# Minibinder variants against an actinomycete ester cyclase

Target, an ester cyclase from Actinomycetes: MTTGSTASERNRLHLDLGHKGTTLNRESALRLMEHFLAAYNEGEPKHLDHCLHPDYRHPNPAAERGIEGMRAAVRRWAASVEDLRLTLDDLVVEGDKVVARMTFSGRQVGTILGIPPSGERFSVGLIDIFLVEDGLFARHWDQMDLLGLHRQLGALPA

Starting design, a 77-residue minibinder: MPKGIIIYYNGYYTVVYRDLETGELVILTVDADNPDLKIYKDENGKWFFEVLTDEGIVIVELVLPPDFEEKDLFIFI

Computed backbone of the complex, before any changes:
């Protein structure tokens, strides 16, 4: 039995798995992450079209729905952080989820997370957990070292 | 009135400020959907965090720029 058939031939099997996520492995997760990282590292929201599900649900309910919420985020970060770098440090794939441990760094030149511009460099840990649907990231949860970020940017209360 | 920072994470706001009477650092975390929570800007562009607690009303002036928008608190990476 071959698995390399055309998309139309394979679609019947996906319908049979309607309550399950799309099959995911390390190779396919890395391809999604490559596009995700490129969006931020190049400041080019178009990369998200290759890794985000059309019905993407942003972790913040106030954000614009679908991919456009994430495109706006890429533009906002690119405008506020000079030399922005997002590096993938670790990747775990289990079931329909991808966990990406990353380092987020740059120089703050605009307002980020409510912190007024400081001109300071920062480097902090970031972990994203992505849910994969139909072979694409459909939503995520994140955790960033916000204490470290505020400390590095001089934003902690005196 | 104390001044502090505000952080949003996963449906919760956390404010960090120094208590003016005790001098101690206070970390107060509130569900973003708490009906007694208000985050607002005054006519001078200053931002405030206000919540009713069992111990009374807590008001903190937030260290935020006047052109701050709510979406600026969110990590989208």
């Amino acid at each position: 039995m071959t698995t390399g058939s055309t998309a139309s031939e394979r679609n019947r099997l996906h319908l049979d798995l309607g309550h399950k996520g799309t099959t995911l492995n390390r190779e396919s997760a890395l391809r999604l992450m490559e596009h995700f990282l490129a969006a931020y590292n190049e400041g080019e929201p178009k990369h998200l079209d290759h890794c985000l599900h059309p019905d993407y649900r942003h972790p913040n309910p106030a954000a614009e729905r679908g991919i456009e919420g994430m495109r706006a985020a890429v533009r906002r970060w690119a405008a506020s952080v000079e030399d922005l770098r997002l590096t993938l440090d670790d990747l775990v794939v289990e079931g329909d989820k991808v966990v990406a441990r990353m380092t987020f760094s740059g120089r703050q030149v605009g307002t980020i997370l409510g912190i007024p511009p400081s001109g300071e460099r920062f480097s902090v840990g970031l972990i994203d957990i992505f849910l994969v649907e139909d072979g694409l990231f459909a939503r995520h949860w994140d955790q960033m070292d916000l204490l470290g970020l505020h400390r590095q940017l001089g934003a902690l209360p005196a | 009135m104390p001044k502090g920072i505000i952080i949003y994470y996963n449906g919760y706001y956390t404010v960090v400020y120094r208590d003016l009477e005790t001098g101690e650092l206070v970390i107060l975390t509130v569900d973003a959907d708490n009906p007694d929570l208000k985050i607002y800007k005054d006519e001078n562009g200053k931002w405030f965090f206000e919540v009713l607690t069992d111990e009374g009303i807590v008001i903190v002036e937030l260290v935020l720029p006047p052109d701050f928008e709510e979406k600026d608190l969110f990590i989208f990476i």

The site on the target includes a largely hydrophobic pocket lined by Tyr40, Trp77, Leu86, Phe104 and Leu126, which receives the binder's C-terminal tail. Outside the pocket, the binder's sheet lies against the target stretch from Gln143 to Ala158, and a binder loop meets the target loop around Gly114. All structures and binding effects described here are computed predictions, not experimental measurements.

## The tail and the sheet face

For the Phe74→Lys and Ile77→Phe mutant, the interface is predicted to bind worse than that of the starting design. Beforehand, binder Phe74 rests on target Asn60, and binder Ile77 sits among target Tyr40, Trp77, Leu86, Phe104 and Leu126. The mutant cannot be placed reliably on the target. A ring at position 77 may crowd the pocket, but the lysine could also be responsible.

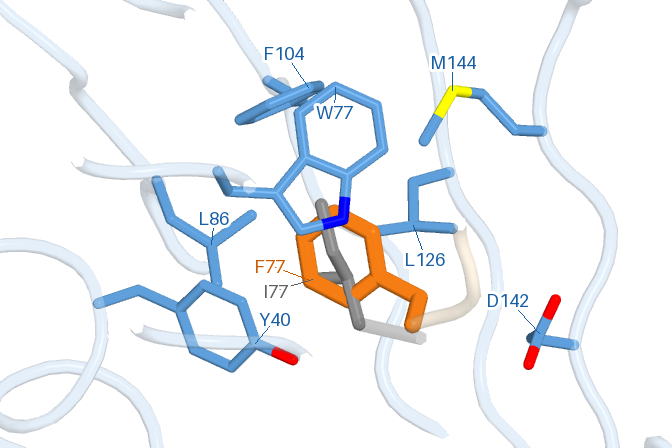
Binder Ile77→Phe, with the old side chain in gray, the new one in orange, and target residues including Tyr40, Trp77 and Phe104 in blue. Here and below, any dashes link polar atoms that lie close in one sampled model; the text goes by what most predictions agree on, which may be fewer bonds.

Consider Phe76→Trp, which tends to leave predicted binding alone. This tail residue keeps its backbone hydrogen bond to target Tyr40 and its contact with Ala73, while the larger ring trades target His58 and Met70 for Ala63. The exchange appears roughly even, and the starting design remains the running best.

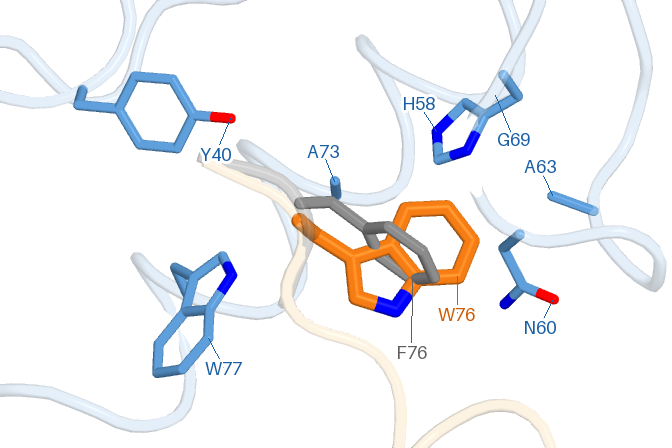
Binder Phe76→Trp near target Tyr40, His58, Ala63 and Ala73.

With Ile5→Glu and Phe76→Val, modelled binding weakens. In the running best, Ile5 on the first strand lies against target His150, and Phe76 touches target His58, Met70 and Ala73. No dependable bound arrangement emerges for the mutant. Placing a charge at a packing position may be costly, as may branching close to the tail's backbone, but the effects cannot be separated.

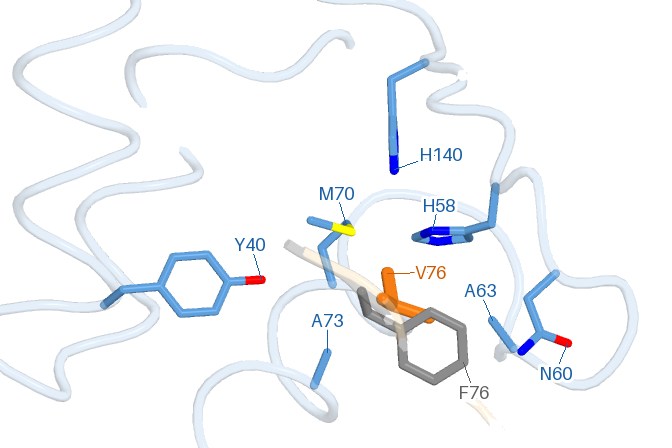
Binder Phe76→Val near target His58, Met70 and Ala73.

Predicted binding after Ile5→Tyr and Pro65→Leu is worse than that of the running best. The first substitution puts a bulky ring where isoleucine meets target His150. The second replaces a rigid loop residue that rests on target Thr111 and Gly114. The mutant's placement is too uncertain for contacts to explain the result.

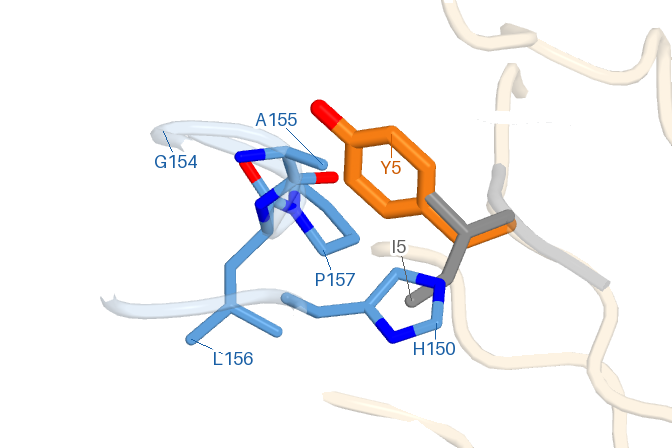
Binder Ile5→Tyr, laid onto the earlier design's pose, near target His150, Ala155 and Leu156.

If we introduce Arg18→Tyr and Ile75→Tyr, we can expect looser binding. Arg18, on the binder's second strand, originally hydrogen-bonds to the backbone of target Ala158, while Ile75 in the tail fits against target Leu113, Asp142, Met144 and Leu146. The mutant yields no trustworthy complex. Tyrosine may be too large for position 75, though the loss of the arginine may also matter.

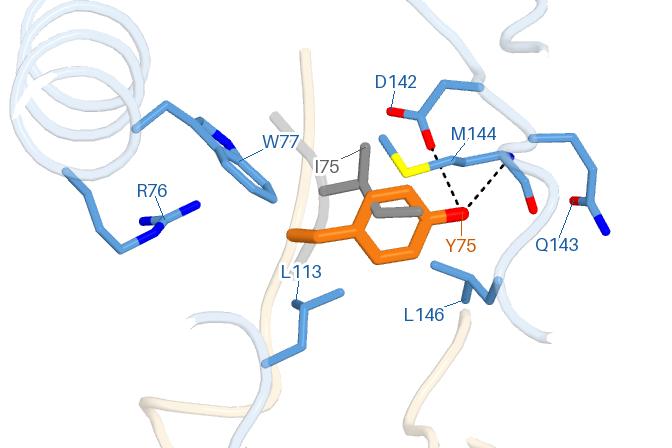
Binder Ile75→Tyr near target Leu113, Asp142, Met144 and Leu146.

If Phe76→Ser is introduced into the binder, binding is predicted to stay about the same. The ring's packing disappears, but serine hydrogen-bonds to target His58, and its backbone bonds to target Trp77 as well as Tyr40. Elsewhere, binder Tyr9 gains contact with target Asp142, and binder Val16 leaves target Pro157. Polar contacts seem to compensate for the missing ring. The starting design is retained.

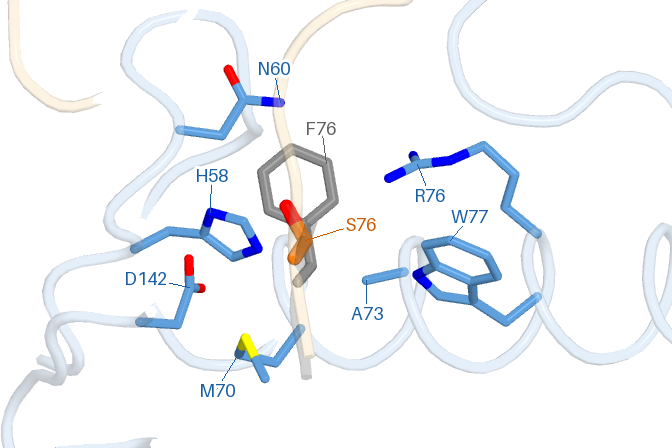
Binder Phe76→Ser near target His58, Met70, Ala73 and Trp77.

## The first strand and the pocket

For the Tyr9→Gln mutant, the interface is predicted to bind far better. Tyr9, on the binder's first strand, touches and hydrogen-bonds to target Gln143. Glutamine gives up that bond but keeps the contact, reaches target Leu146 and hydrogen-bonds to the backbone of target Met144. Its binder neighbours also engage: Asn10 hydrogen-bonds to target Gln143 and the Asp142 backbone, and Ile7 meets target Leu147. Binder Leu64 loses contact with target Gly114.

The slimmer, more flexible amide probably lets this part of the binder settle against the target's strand and use its backbone polar groups. This mutant becomes the running best.

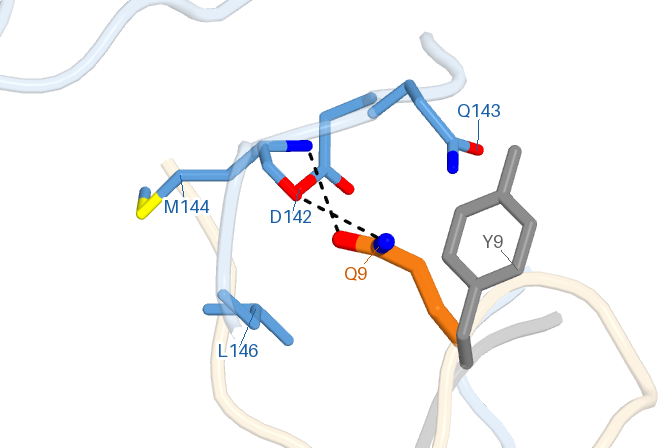
Binder Tyr9→Gln beside target Asp142, Gln143, Met144 and Leu146.

Consider Ile75→Leu with Ile77→Val, a pair that tends to improve computed binding. In the running best, Ile75 now touches target Trp77 and Leu113, whereas leucine lies against target Ala73, Arg76, Trp77 and Ile112. Binder Val77, one carbon smaller than isoleucine, no longer reaches target Phe36 but keeps the other pocket contacts and the backbone hydrogen bond to target His140. Binder Ile5 also gains target Leu156, while binder Phe68 loses target Leu113.

The reshaped tail may fit more comfortably while staying hydrophobic, although neither substitution can be credited alone. Both are carried forward.

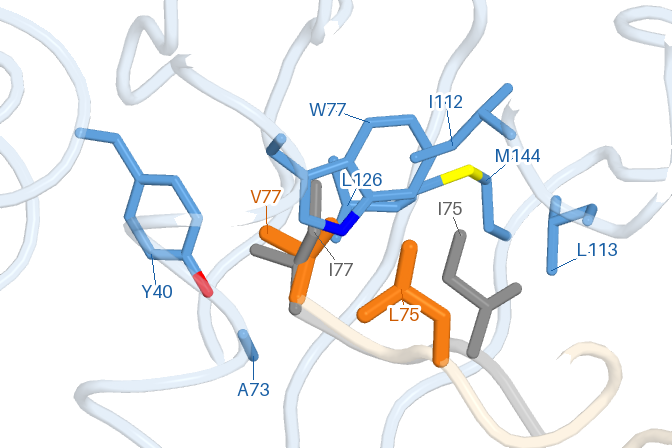
Binder Ile75→Leu and Ile77→Val among target Tyr40, Ala73, Trp77, Ile112 and Leu126.

## The loops and the rim

With Asn44→Asp, predicted binding holds steady. Neither residue at this binder loop position makes a lasting contact with the target, which probably explains why the added charge matters little. The substitution is not kept.

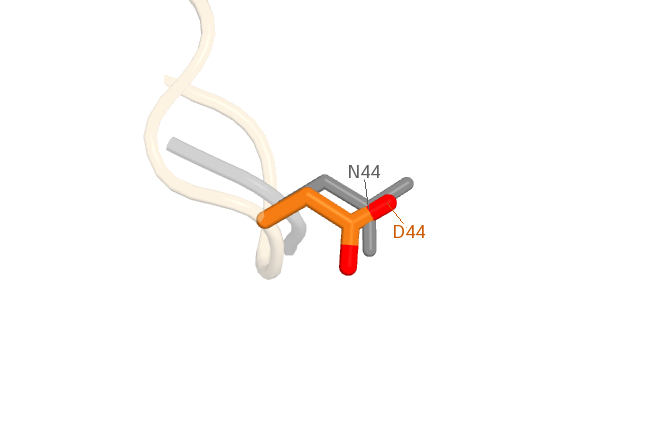
Binder Asn44→Asp, with no target residue close enough to be drawn.

Modelled binding after Leu25→Glu and Pro65→Ala is better than that of the running best. On the binder's third strand, Leu25 rests on target Pro157, whereas glutamate forms a salt bridge with target Arg151. In the binder loop, Pro65 leans on target Gly114, whereas alanine makes a backbone-to-backbone hydrogen bond with it and touches target Pro116. Binder Lys3 gains contact with target Pro157 as binder Val16 loses it, and binder Arg18 eases away from target Ala158.

Alanine has the backbone NH that proline lacks, which may permit the new bond, and glutamate complements a positive charge. Either or both could explain the gain, and the pair enters the running best.

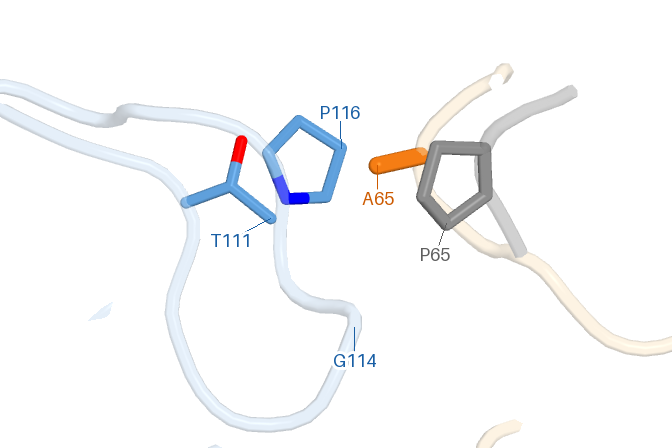
Binder Pro65→Ala beside target Thr111, Gly114 and Pro116.

If we introduce Ile5→Val, the prediction is steady binding. Like isoleucine, valine contacts target His150, Ala155 and Leu156, so a smaller branched hydrophobe appears sufficient. Binder Arg18 regains target Ala158, and binder Lys3 loses target Pro157. The running best keeps Ile5.

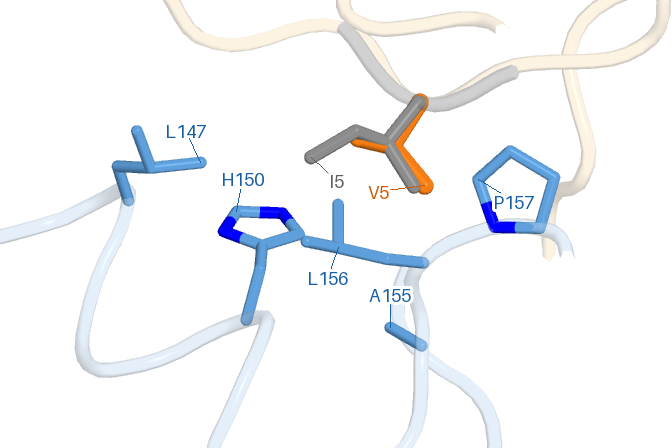
Binder Ile5→Val against target His150, Ala155 and Leu156.

## The short helix and the sheet margins

If Asp72→Met and Leu73→Phe are introduced into the binder, binding is expected to weaken. Both positions lie in the helix before the tail and only graze the target, Asp72 at Leu113 and Gly114, and Leu73 at Leu113. Methionine instead brushes target Asn60, and phenylalanine rests on target Ala63. Binder Ile5 loses target Ala155, binder Tyr8 loses target Pro61, and binder Leu64 moves from target Gly114 to Ile115. The larger side chains may disturb how the rest of the binder sits. Neither is kept.

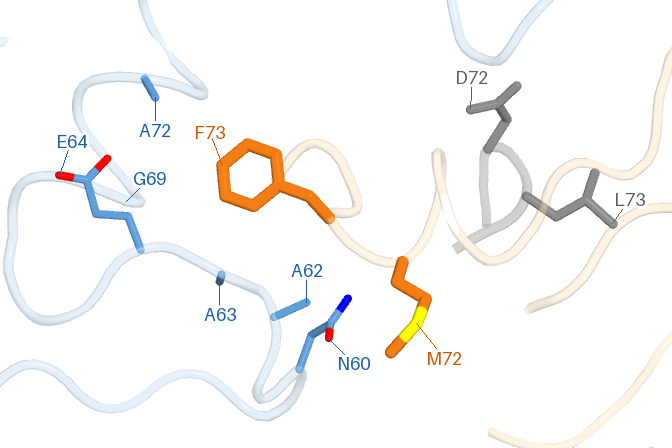
Binder Asp72→Met and Leu73→Phe, with the old binder laid onto the new pose, near target Asn60, Ala62 and Ala63.

For the Ile27→Glu mutant, the interface is predicted to bind about as well as before. Ile27, on the binder's third strand, has only marginal contact with target Leu147 and Arg151, and glutamate forms a salt bridge with that arginine. Binder Glu25 already pairs with it, so another acidic partner may add little. The running best is unchanged.

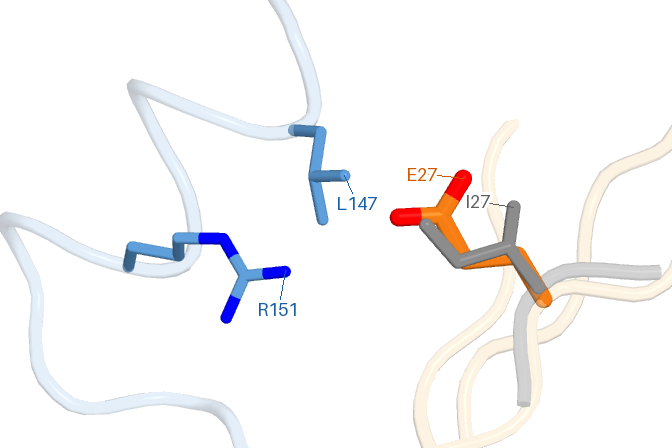
Binder Ile27→Glu near target Leu147 and Arg151.

Consider Tyr8→Phe, which tends to leave modelled binding where it is. Either ring on the binder's first strand lies against target Pro61, suggesting that the hydroxyl contributes little. Tyr8 stays.

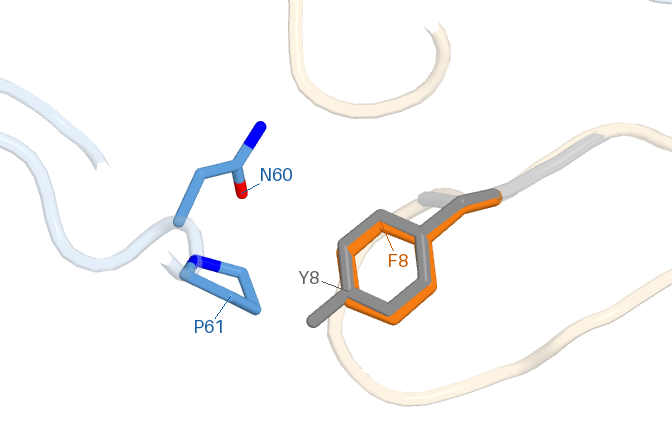
Binder Tyr8→Phe beside target Asn60 and Pro61.

With Arg18→Ala and Asp72→Phe, predicted binding weakens sharply. Alanine loses the arginine's faint contact with target Ala158. Phenylalanine settles on target Asn60, away from the target Leu113 and Gly114 that aspartate skims, and the binder shifts position. Binder Phe74 gains target Arg76, but binder Ile5, Tyr8 and Leu64 lose target Ala155, Pro61 and Gly114, respectively.

The same losses occur in the mutant containing Asp72→Met, which casts suspicion on a large hydrophobe at position 72, although no mutant changes that position alone. The pair is not carried forward.

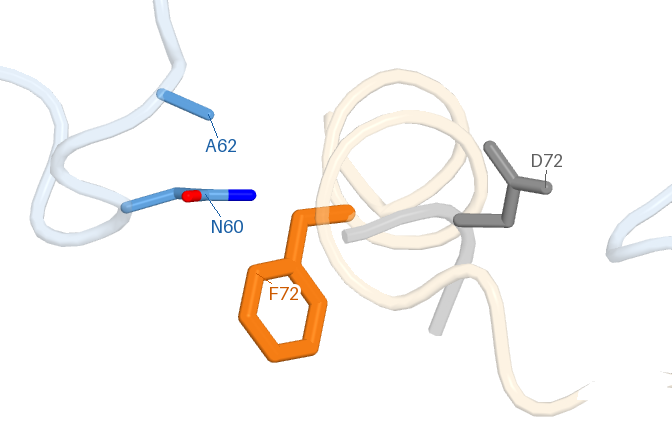
Binder Asp72→Phe, with the old binder laid onto the new pose, near target Asn60 and Ala62.

Computed binding after Arg18→Trp is on par with that of the running best. Where arginine scarcely reaches target Ala158, tryptophan lies against target Leu156 and Ala158 and hydrogen-bonds to the Pro157 backbone. Binder Lys3 loses its own contact with that proline, which may offset the gain. Arg18 is retained.

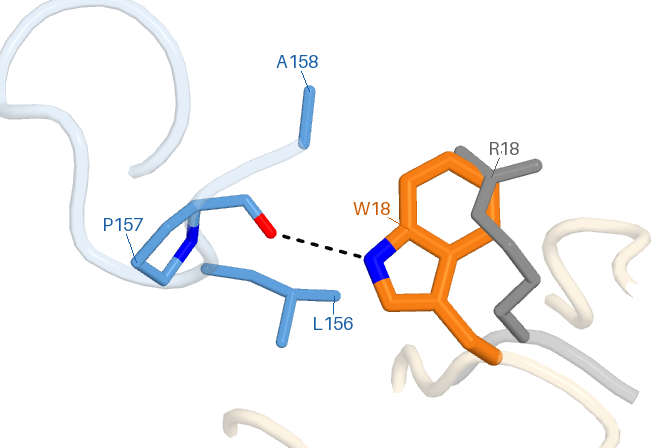
Binder Arg18→Trp beside target Leu156, Pro157 and Ala158.

## The whole interface

The best design overall carries Tyr9→Gln, Leu25→Glu, Pro65→Ala, Ile75→Leu and Ile77→Val. It is predicted to bind far better than the starting design, and its interface is modelled with confidence.

Its sequence: MPKGIIIYQNGYYTVVYRDLETGEEVILTVDADNPDLKIYKDENGKWFFEVLTDEGIVIVELVLAPDFEEKDLFLFV

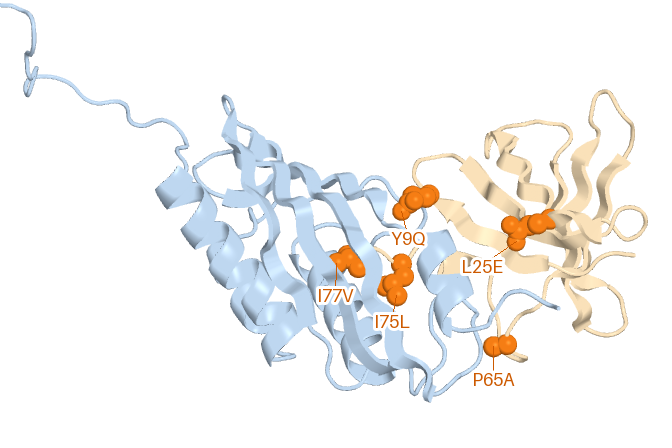
The whole final complex, with the target in pale blue, the binder in pale orange, and side chains that differ from the start as orange spheres.

Against this target, the predictions favor a first strand that combines hydrogen bonding with compact hydrophobic packing. The clearest single preference is glutamine at binder position 9, which works with Asn10 along target Asp142 to Met144. Beside it, binder Ile7 and either isoleucine or valine at position 5 cover the surface around target His150, and either tyrosine or phenylalanine serves at position 8.

In the tail, the favored pairing is aliphatic, with leucine at binder position 75 and valine in the pocket at 77. Position 76 accepts an aromatic ring or a hydrogen-bonding serine. At the rim, the predictions favor binder Glu25 facing target Arg151 together with binder Ala65 bonding to the backbone of target Gly114. Extra contacts from binder positions 18 and 27 bring no clear predicted benefit.

The predictions argue against large hydrophobes at binder position 72 and, more tentatively, against aromatic rings at 75 or 77 and glutamate or tyrosine at 5. Each of these cautions comes from paired substitutions, so the accompanying change may share or carry the cost.